# Side-chain choices in a nanobody against a flavin reductase

A histidine on one helix of the target, a flavin reductase from Micromonosporaceae, meets two loops of the starting nanobody at once. All structures and outcomes here are computed predictions that no experiment has checked.

Target sequence: MTSDGTFSAGTARLASPEHLPMRPLWLCRVCGQPWPCGRARLVLVTEYRDDPMSLFLYLAGLLHEAIDDLYQLNPSSTGAVRELFDRFLGWPARRHGVTGPTTQG

Starting nanobody: DVQLVESGGGLVQAGGSLRLSCAASGFSISTSFMYWGRQAPGKGREWVSFILGRSGLTAYASSVKGRFTISRDNAKNTLYLQMNNLKPEDTALYYCAKIDPSIPGRPTISWGQGTQVTVSS

A model of the two together, with the target as the first chain:
């Protein structure tokens, strides 16, 4: 057993699976909820507890990719960009007491 | 390989303006997620503004919205931050960064060295 931990730890890792996004729909590959799901958010907050700016920037980078994917699937879906913005960035900004970003006014 | 060089900082009176520049090399800003952050003495790092590559969509922290404008010149591969109506609380080291998306827990962020902005009251 080398990489995936099929010993109880490996199955425990799979049984405690990583809540990662599936592109292009950006749904959680474990629970099917829009990513980042509640579990993914908890993991991310824990991982970045000492560097919340890096978490914010990481999520903004993924938002960049998600907007690209949304446009490829439906070029006329400009209304969904605001909701993606909120989903990816609204919760970290609120957690740090900073009002979240707004679209260009 | 990837290089980000900030310039345009300095000392300015409250109410004044500065324009920061971030000259990029080794990659194209036109398809990259670029942002400005800042760090004031004794405080944590704070995001200021970003621009998404393909879409050109911009966003601002609430503390700077309406006063700061992020922009870029893709032909010059240069990112800008126009800062108007500056306040003493804007005093900070300002830096630009390029974000390379990766799997959660392993972000790749390329930083510039920063340019100091000092706003006197």
């Amino acid at each position: 057993m080398t990489s995936d931990g099929t010993f109880s730890a490996g199955t425990a890792r799979l049984a405690s699976p990583e809540h990662l996004p599936m592109r292009p729909l950006w749904l959680c590959r474990v629970c099917g909820q829009p990513w980042p799901c509640g579990r993914a958010r908890l993991v991310l907050v824990t991982e970045y507890r000492d560097d919340p700016m890096s978490l914010f920037l990481y999520l903004a980078g993924l938002l960049h990719e998600a907007i690209d994917d949304l446009y490829q699937l439906n070029p006329s879906s400009t209304g969904a960009v605001r909701e993606l913005f909120d989903r990816f960035l609204g919760w970290p900004a609120r957690r740090h007491g900073v009002t979240g970003p707004t679209t260009q006014g | 390989d990837v290089q980000l060089v900030e310039s345009g900082g300095g000392l300015v009176q409250a109410g004044g303006s500065l324009r920061l520049s971030c000259a990029a090399s080794g990659f194209s800003i036109s398809t990259s997620f670029m942002y400005w952050g800042r760090q004031a003495p004794g405080k944590g790092r704070e995001w200021v503004s970003f621009i998404l590559g393909r879409s050109g969509l911009t966003a601002y922290a609430s503390s700077v919205k309406g006063r700061f404008t992020i922009s870029r010149d893709n032909a010059k591969n240069t990112l800008y931050l126009q800062m108007n109506n500056l306040k003493p609380e804007d005093t900070a080291l300002y830096y630009c960064a390029k974000i390379d998306p990766s799997i959660p827990g392993r972000p790749t962020i390329s930083w510039g060295q920063g340019t100091q902005v000092t706003v006197s009251s």

Numbering runs sequentially along each chain, without an antibody numbering scheme. The histidine, target His64, hydrogen-bonds to the backbone of binder Thr31 (CDR1) and Gly53 (CDR2) and rests against binder Phe33 and Leu52. Every substitution is in the binder, and each candidate is made from and compared with the baseline, the best design so far.

1. Problem: Could p.Arg106Lys cost the binder some of its grip? Solution: No, the predicted grip stays about as before. This CDR3 lysine keeps the positive charge and lies against target Tyr48, which arginine only grazes. Binder Gly53, however, loses its hydrogen bond to target His64.

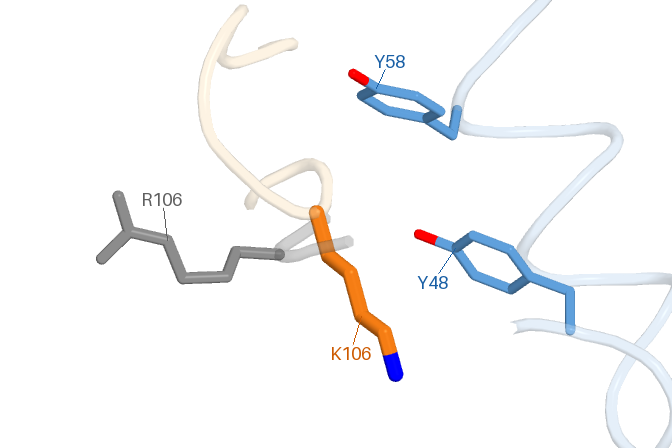
Substitution p.Arg106Lys, with the old side chain gray, the new one orange, and target Tyr48 and Tyr58 blue. Each close-up shows one of several predicted models, with close polar atoms joined by dashes; some don't hold up in repeat predictions, and the text doesn't count them.

2. Problem: If p.Ile109Ala were made, would binding suffer? Solution: No, it is predicted to hold steady. The CDR3 isoleucine only brushes target Ser54 and alanine makes no lasting contact, so there is probably little to lose.

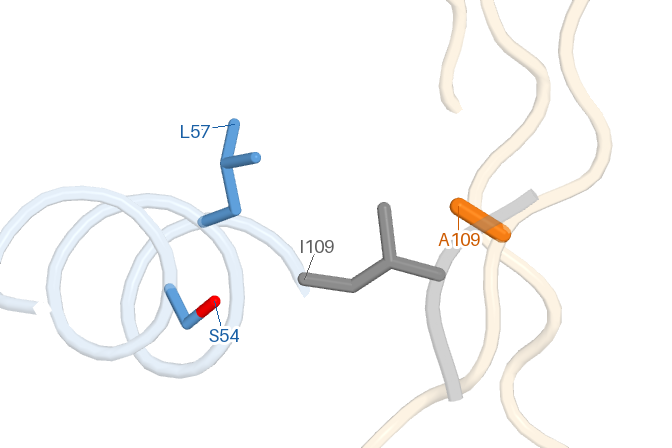
Substitution p.Ile109Ala near target Ser54 and Leu57.

3. Problem: Estimate whether p.Tyr35Phe improves, impairs, or maintains binding. Solution: It likely maintains predicted binding. Either CDR1 ring covers target Leu57, suggesting that this nonpolar contact has no need of the hydroxyl.

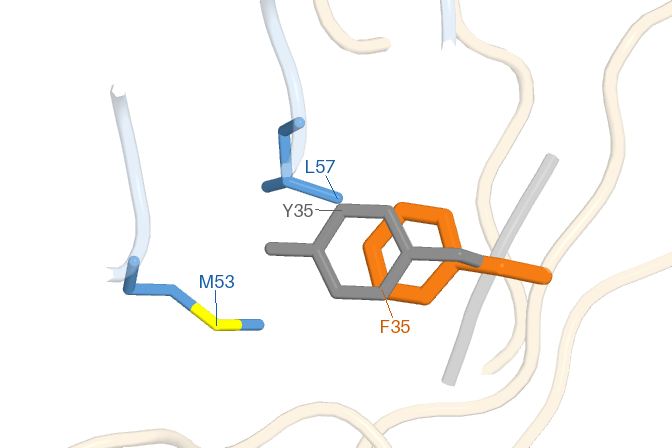
Substitution p.Tyr35Phe with target Met53 and Leu57.

4. Problem: Briefly, what does p.Thr58Ser do to binding? Solution: Little effect is predicted. In CDR2, threonine skims target Thr102 and Gln104, whereas serine hydrogen-bonds to Thr102. Binder Tyr60 also bonds to target Gln104, and binder Arg106 meets target Tyr48, yet these additions bring no clear advantage.

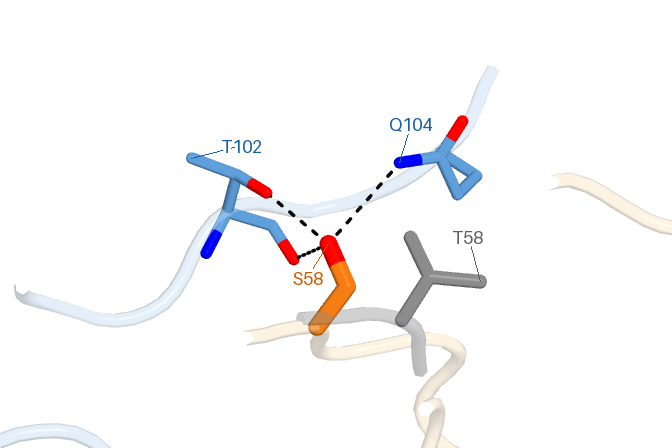
Substitution p.Thr58Ser beside target Thr102 and Gln104.

5. Problem: Could you advise whether p.Thr31Gln weakens or strengthens the grip? Solution: Neither, the modelled grip is essentially unchanged. With the longer glutamine, the backbone hydrogen bond to target His64 gives way to a faint touch, so that bond alone seems dispensable.

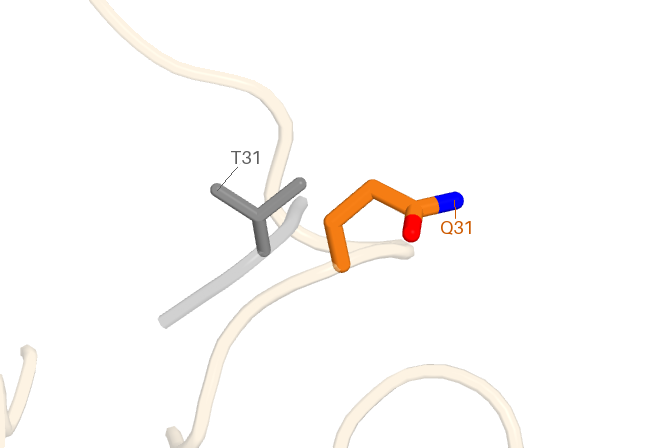
Substitution p.Thr31Gln, with no target residue near enough to draw.

6. Problem: Could p.Leu52Ile/p.Thr58Ile loosen the binder's hold? Solution: No, the computed hold is much the same. Binder Ile52 keeps leucine's contact with target His64 and adds nonpolar Leu63. Binder position 58 loses its light touch on target Thr102 and Gln104, and binder Gly53 its bond to His64. Gains and losses may cancel.

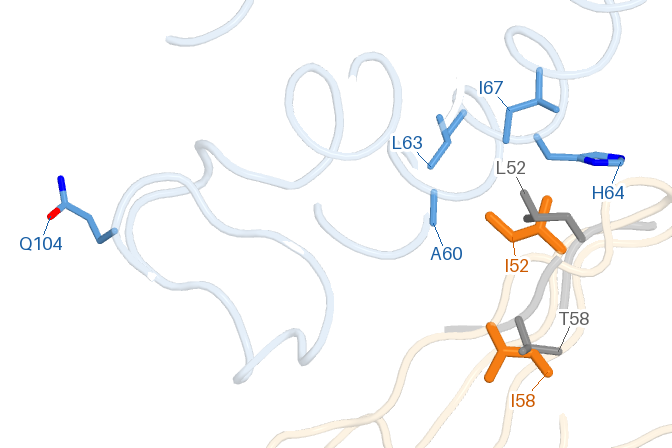
Substitutions p.Leu52Ile/p.Thr58Ile with target Leu63, His64, Ile67 and Gln104.

7. Problem: Would binding suffer if p.Ile99Leu were made? Solution: No, predicted binding improves greatly. Both isomers contact target Leu57 from CDR3, but leucine branches farther from the backbone and may fit the helix better. Binder Trp47 now also reaches target Leu57, and binder Arg106 meets target Tyr48. This becomes the baseline.

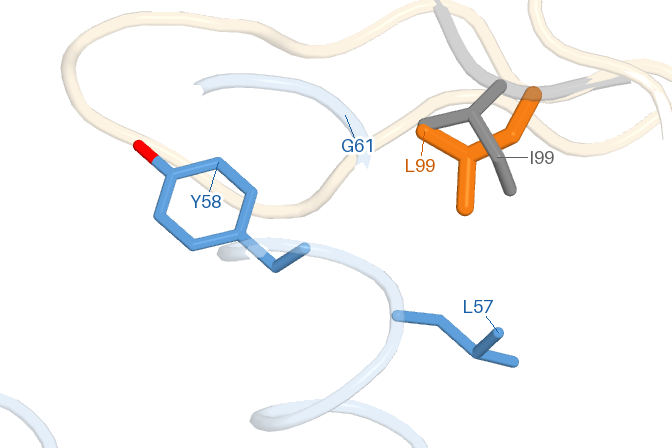
Substitution p.Ile99Leu facing target Leu57, Tyr58 and Gly61.

8. Problem: Estimate whether p.Leu99Trp improves, impairs, or maintains binding. Solution: It is expected to impair binding severely. Tryptophan trades leucine's contact with target Leu57 for Gly61, while binder Arg54, Ile103 and Arg106 lose their packing against target Asp68, Pro21 and Tyr48, respectively. The bulky ring probably pushes the loops out of place. Leucine stays.

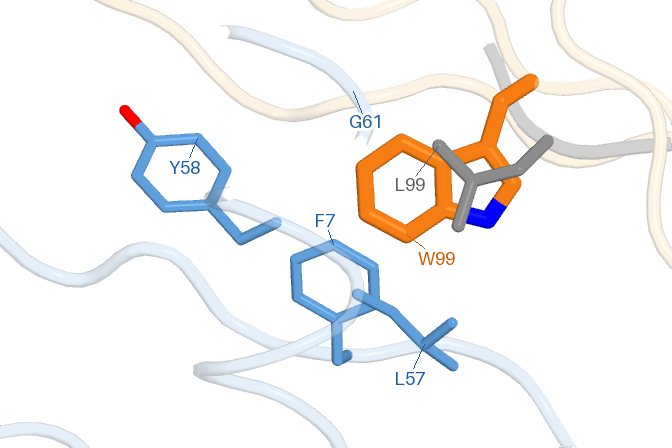
Substitution p.Leu99Trp among target Phe7, Leu57, Tyr58 and Gly61.

9. Problem: In brief, how does p.Arg106Pro affect binding? Solution: It improves predicted binding. Arginine leans on target Tyr48, whereas proline just grazes target Tyr58. Binder Trp47 and Arg54 also lose packing against target Leu57 and Asp68, respectively. The contacts do not explain the gain, though proline may usefully stiffen CDR3. The substitution joins the baseline.

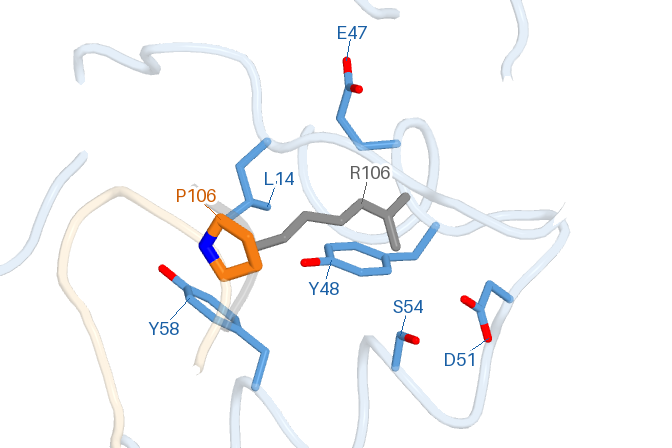
Substitution p.Arg106Pro near target Tyr48, Asp51, Ser54 and Tyr58.

10. Problem: Would you say p.Thr58Lys weakens or strengthens the grip? Solution: Neither, according to the prediction. In this baseline, threonine shares a backbone hydrogen bond with target Thr102. Lysine finds no stable partner, but binder Lys65 meets target Thr99, perhaps compensating.

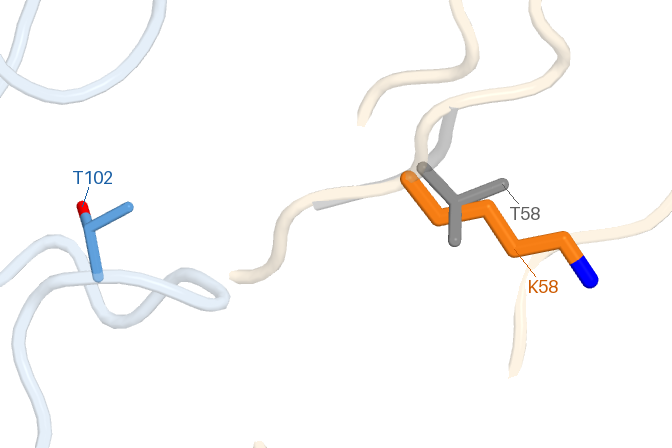
Substitution p.Thr58Lys beside target Thr102.

11. Problem: Could p.Thr58Lys/p.Pro101Ile cost the binder some grip? Solution: Yes, the modelled grip loosens. Binder position 58 exchanges its bond to target Thr102 for contact with target Gly105. Binder Ile101 keeps proline's partners, target Gly61 and Glu65, and adds Tyr58 and Leu62, but binder Ala59 leaves target Phe85. Since p.Thr58Lys alone is neutral, isoleucine's bulk is the likelier cause. Neither is kept.

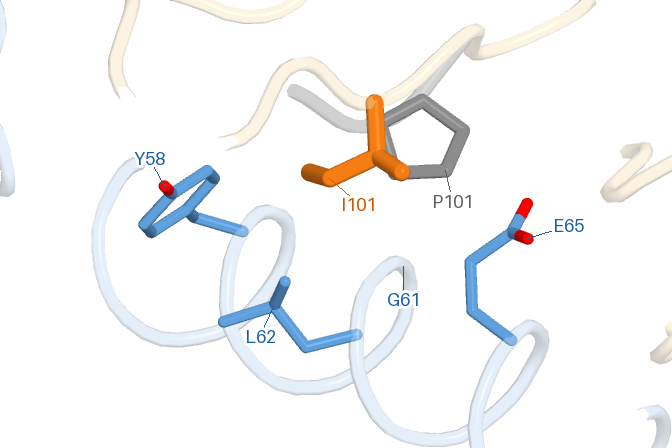
Substitution p.Pro101Ile with target Tyr58, Gly61, Leu62 and Glu65.

12. Problem: If p.Pro101Ala were made, would binding suffer? Solution: No, it is expected to hold steady. Like proline, alanine sits against target Gly61 and Glu65, suggesting that compactness matters more here than the ring. Binder Lys65 gains contact with target Thr99. The baseline keeps proline.

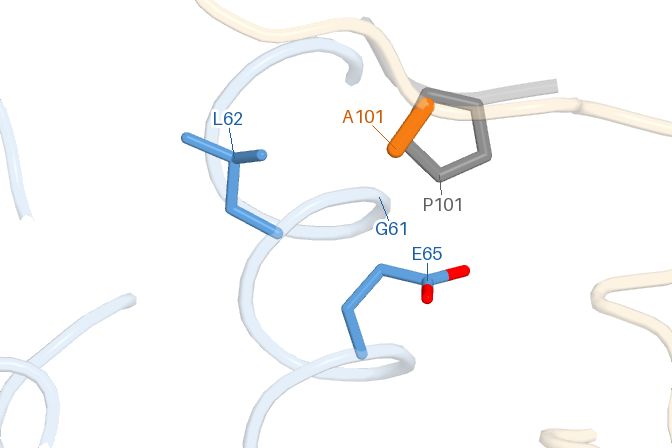
Substitution p.Pro101Ala facing target Gly61, Leu62 and Glu65.

13. Problem: Estimate whether p.Thr31Asp/p.Phe50Leu improves, impairs, or maintains binding. Solution: A large impairment is predicted. Binder positions 31 and 53 both lose their backbone bonds to target His64. Binder Leu50 retains target Phe56 but misses Leu89, which the larger ring reaches, and binder Ala59 leaves target Phe85, although binder Lys65 gains target Thr99. The new charge, the lost ring or both could be responsible. Both substitutions are dropped.

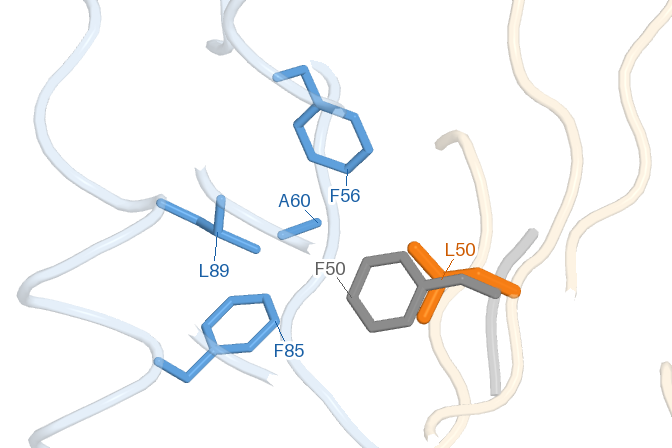
Substitution p.Phe50Leu among target Phe56, Ala60, Phe85 and Leu89.

14. Problem: Briefly, what does p.Phe33Ser/p.Ile103Lys do to binding? Solution: It sharply impairs predicted binding. In the baseline, binder Phe33 covers target Ala60, Gly61 and His64, while binder Ile103 nestles against target Pro21, Trp26 and Leu62. The candidate cannot be placed reliably, so its contacts are unknown. Polar replacements plausibly suit these largely nonpolar patches poorly, but their effects cannot be separated. The baseline stands.

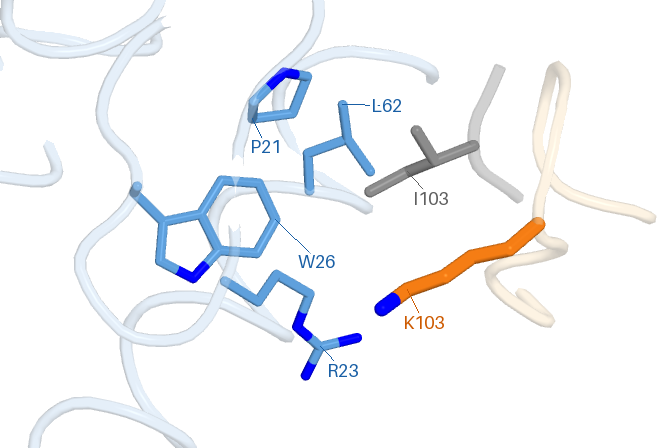
Substitution p.Ile103Lys, overlaid on the baseline's pose, with target Pro21, Arg23, Trp26 and Leu62.

15. Problem: Could you advise whether p.Ser28Thr/p.Ser102Pro weakens or strengthens the grip? Solution: It greatly weakens the computed grip. Binder position 28 has no lasting contact either way. Binder Pro102 presses on target Tyr58 and Leu62, which serine only brushes, but binder Pro101 loses target Gly61, and binder Ile103 loses target Pro21 and Trp26. Consecutive prolines may distort CDR3, though neither substitution is tested alone. The pair is discarded.

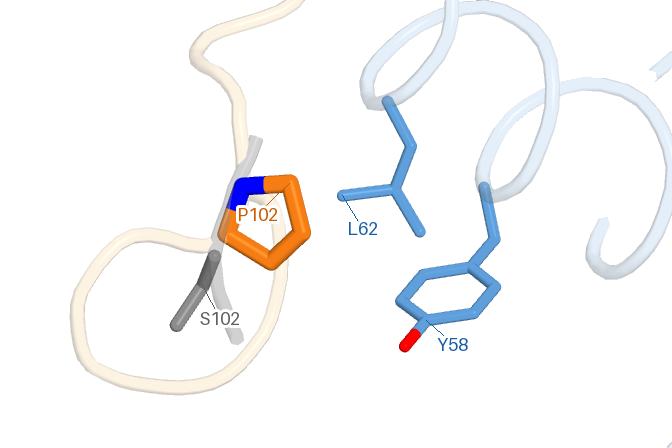
Substitution p.Ser102Pro beside target Tyr58 and Leu62.

16. Problem: Could p.Ser28Thr/p.Pro104Glu cost the binder some grip? Solution: No, the predicted grip tightens. Binder Thr28 still lacks a regular partner, and binder Glu104 touches target Leu20 as proline does. Binder Ile103 gives up target Leu62 but gains Leu20, Arg23 and a backbone hydrogen bond to Tyr58. Removing proline may let CDR3 settle differently, although the credit belongs to the pair. Both enter the baseline.

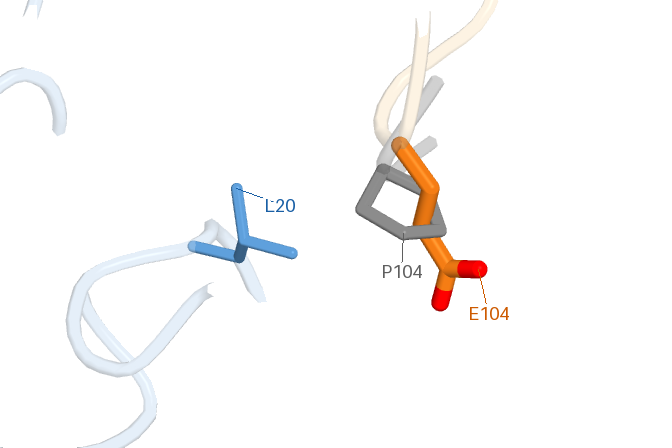
Substitution p.Pro104Glu next to target Leu20.

17. Problem: Would binding suffer if p.Gly105Lys were made? Solution: No, modelled binding holds steady. Glycine and lysine alike only skim target Tyr58, so the long, charged side chain probably stays in solvent. The baseline keeps glycine.

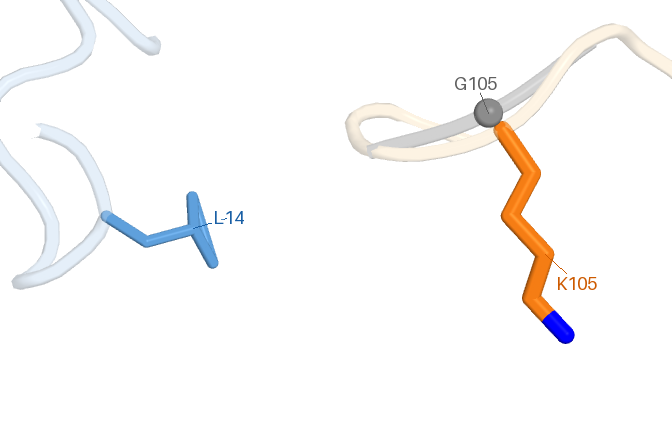
Substitution p.Gly105Lys near target Leu14.

18. Problem: Estimate whether p.Phe33Arg improves, impairs, or maintains binding. Solution: It is predicted to impair binding heavily. Arginine keeps contact with target His64 and forms a salt bridge with Glu65, but abandons Ala60 and Gly61. A charge pair apparently cannot replace a flat ring lying over these small helix residues. Phenylalanine stays.

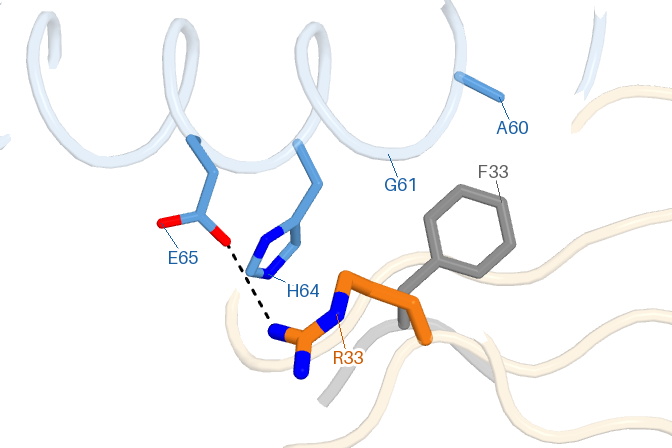
Substitution p.Phe33Arg with target Ala60, Gly61, His64 and Glu65.

The best design overall is candidate 16, carrying p.Ser28Thr/p.Ile99Leu/p.Pro104Glu/p.Arg106Pro. Its predicted binding is far better than the starting nanobody's, and its interface is modelled with moderate confidence.

Final nanobody: DVQLVESGGGLVQAGGSLRLSCAASGFTISTSFMYWGRQAPGKGREWVSFILGRSGLTAYASSVKGRFTISRDNAKNTLYLQMNNLKPEDTALYYCAKLDPSIEGPPTISWGQGTQVTVSS

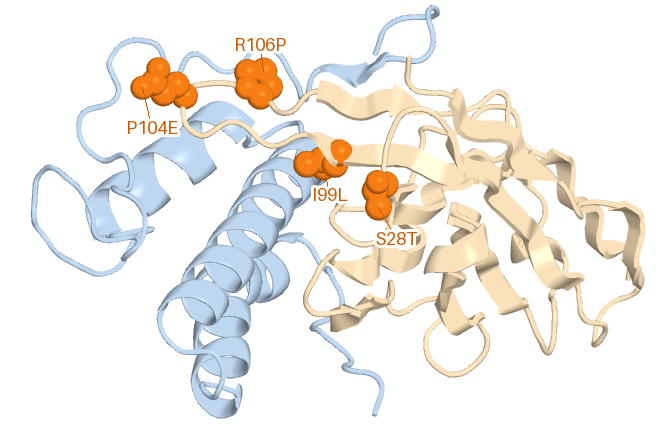
The final complex, with the target pale blue, the binder pale orange, and side chains that differ from the start as orange spheres.

Against this target, the predictions favor closely fitted nonpolar side chains along the helix bearing His64. Binder position 33 prefers phenylalanine over target Ala60 and Gly61, and position 99 prefers leucine to isoleucine or tryptophan against target Leu57. Tyrosine or phenylalanine serves at binder position 35, and compact proline or alanine at 101. Binder Phe50, against target Phe56 and Leu89, and binder Ile103, against the target loop from Leu20 to Trp26, look worth keeping, although each is changed only in a pair.

In CDR3, the predictions favor proline at 106 and, alongside binder Thr28, glutamate at 104 but not proline at 102. Binder positions 58, 105 and 109 tolerate the single substitutions tried. The models argue against extra bulk at binder positions 99 and 101, against swapping nonpolar cover for charge, and against new contacts that pull neighbouring residues off the target.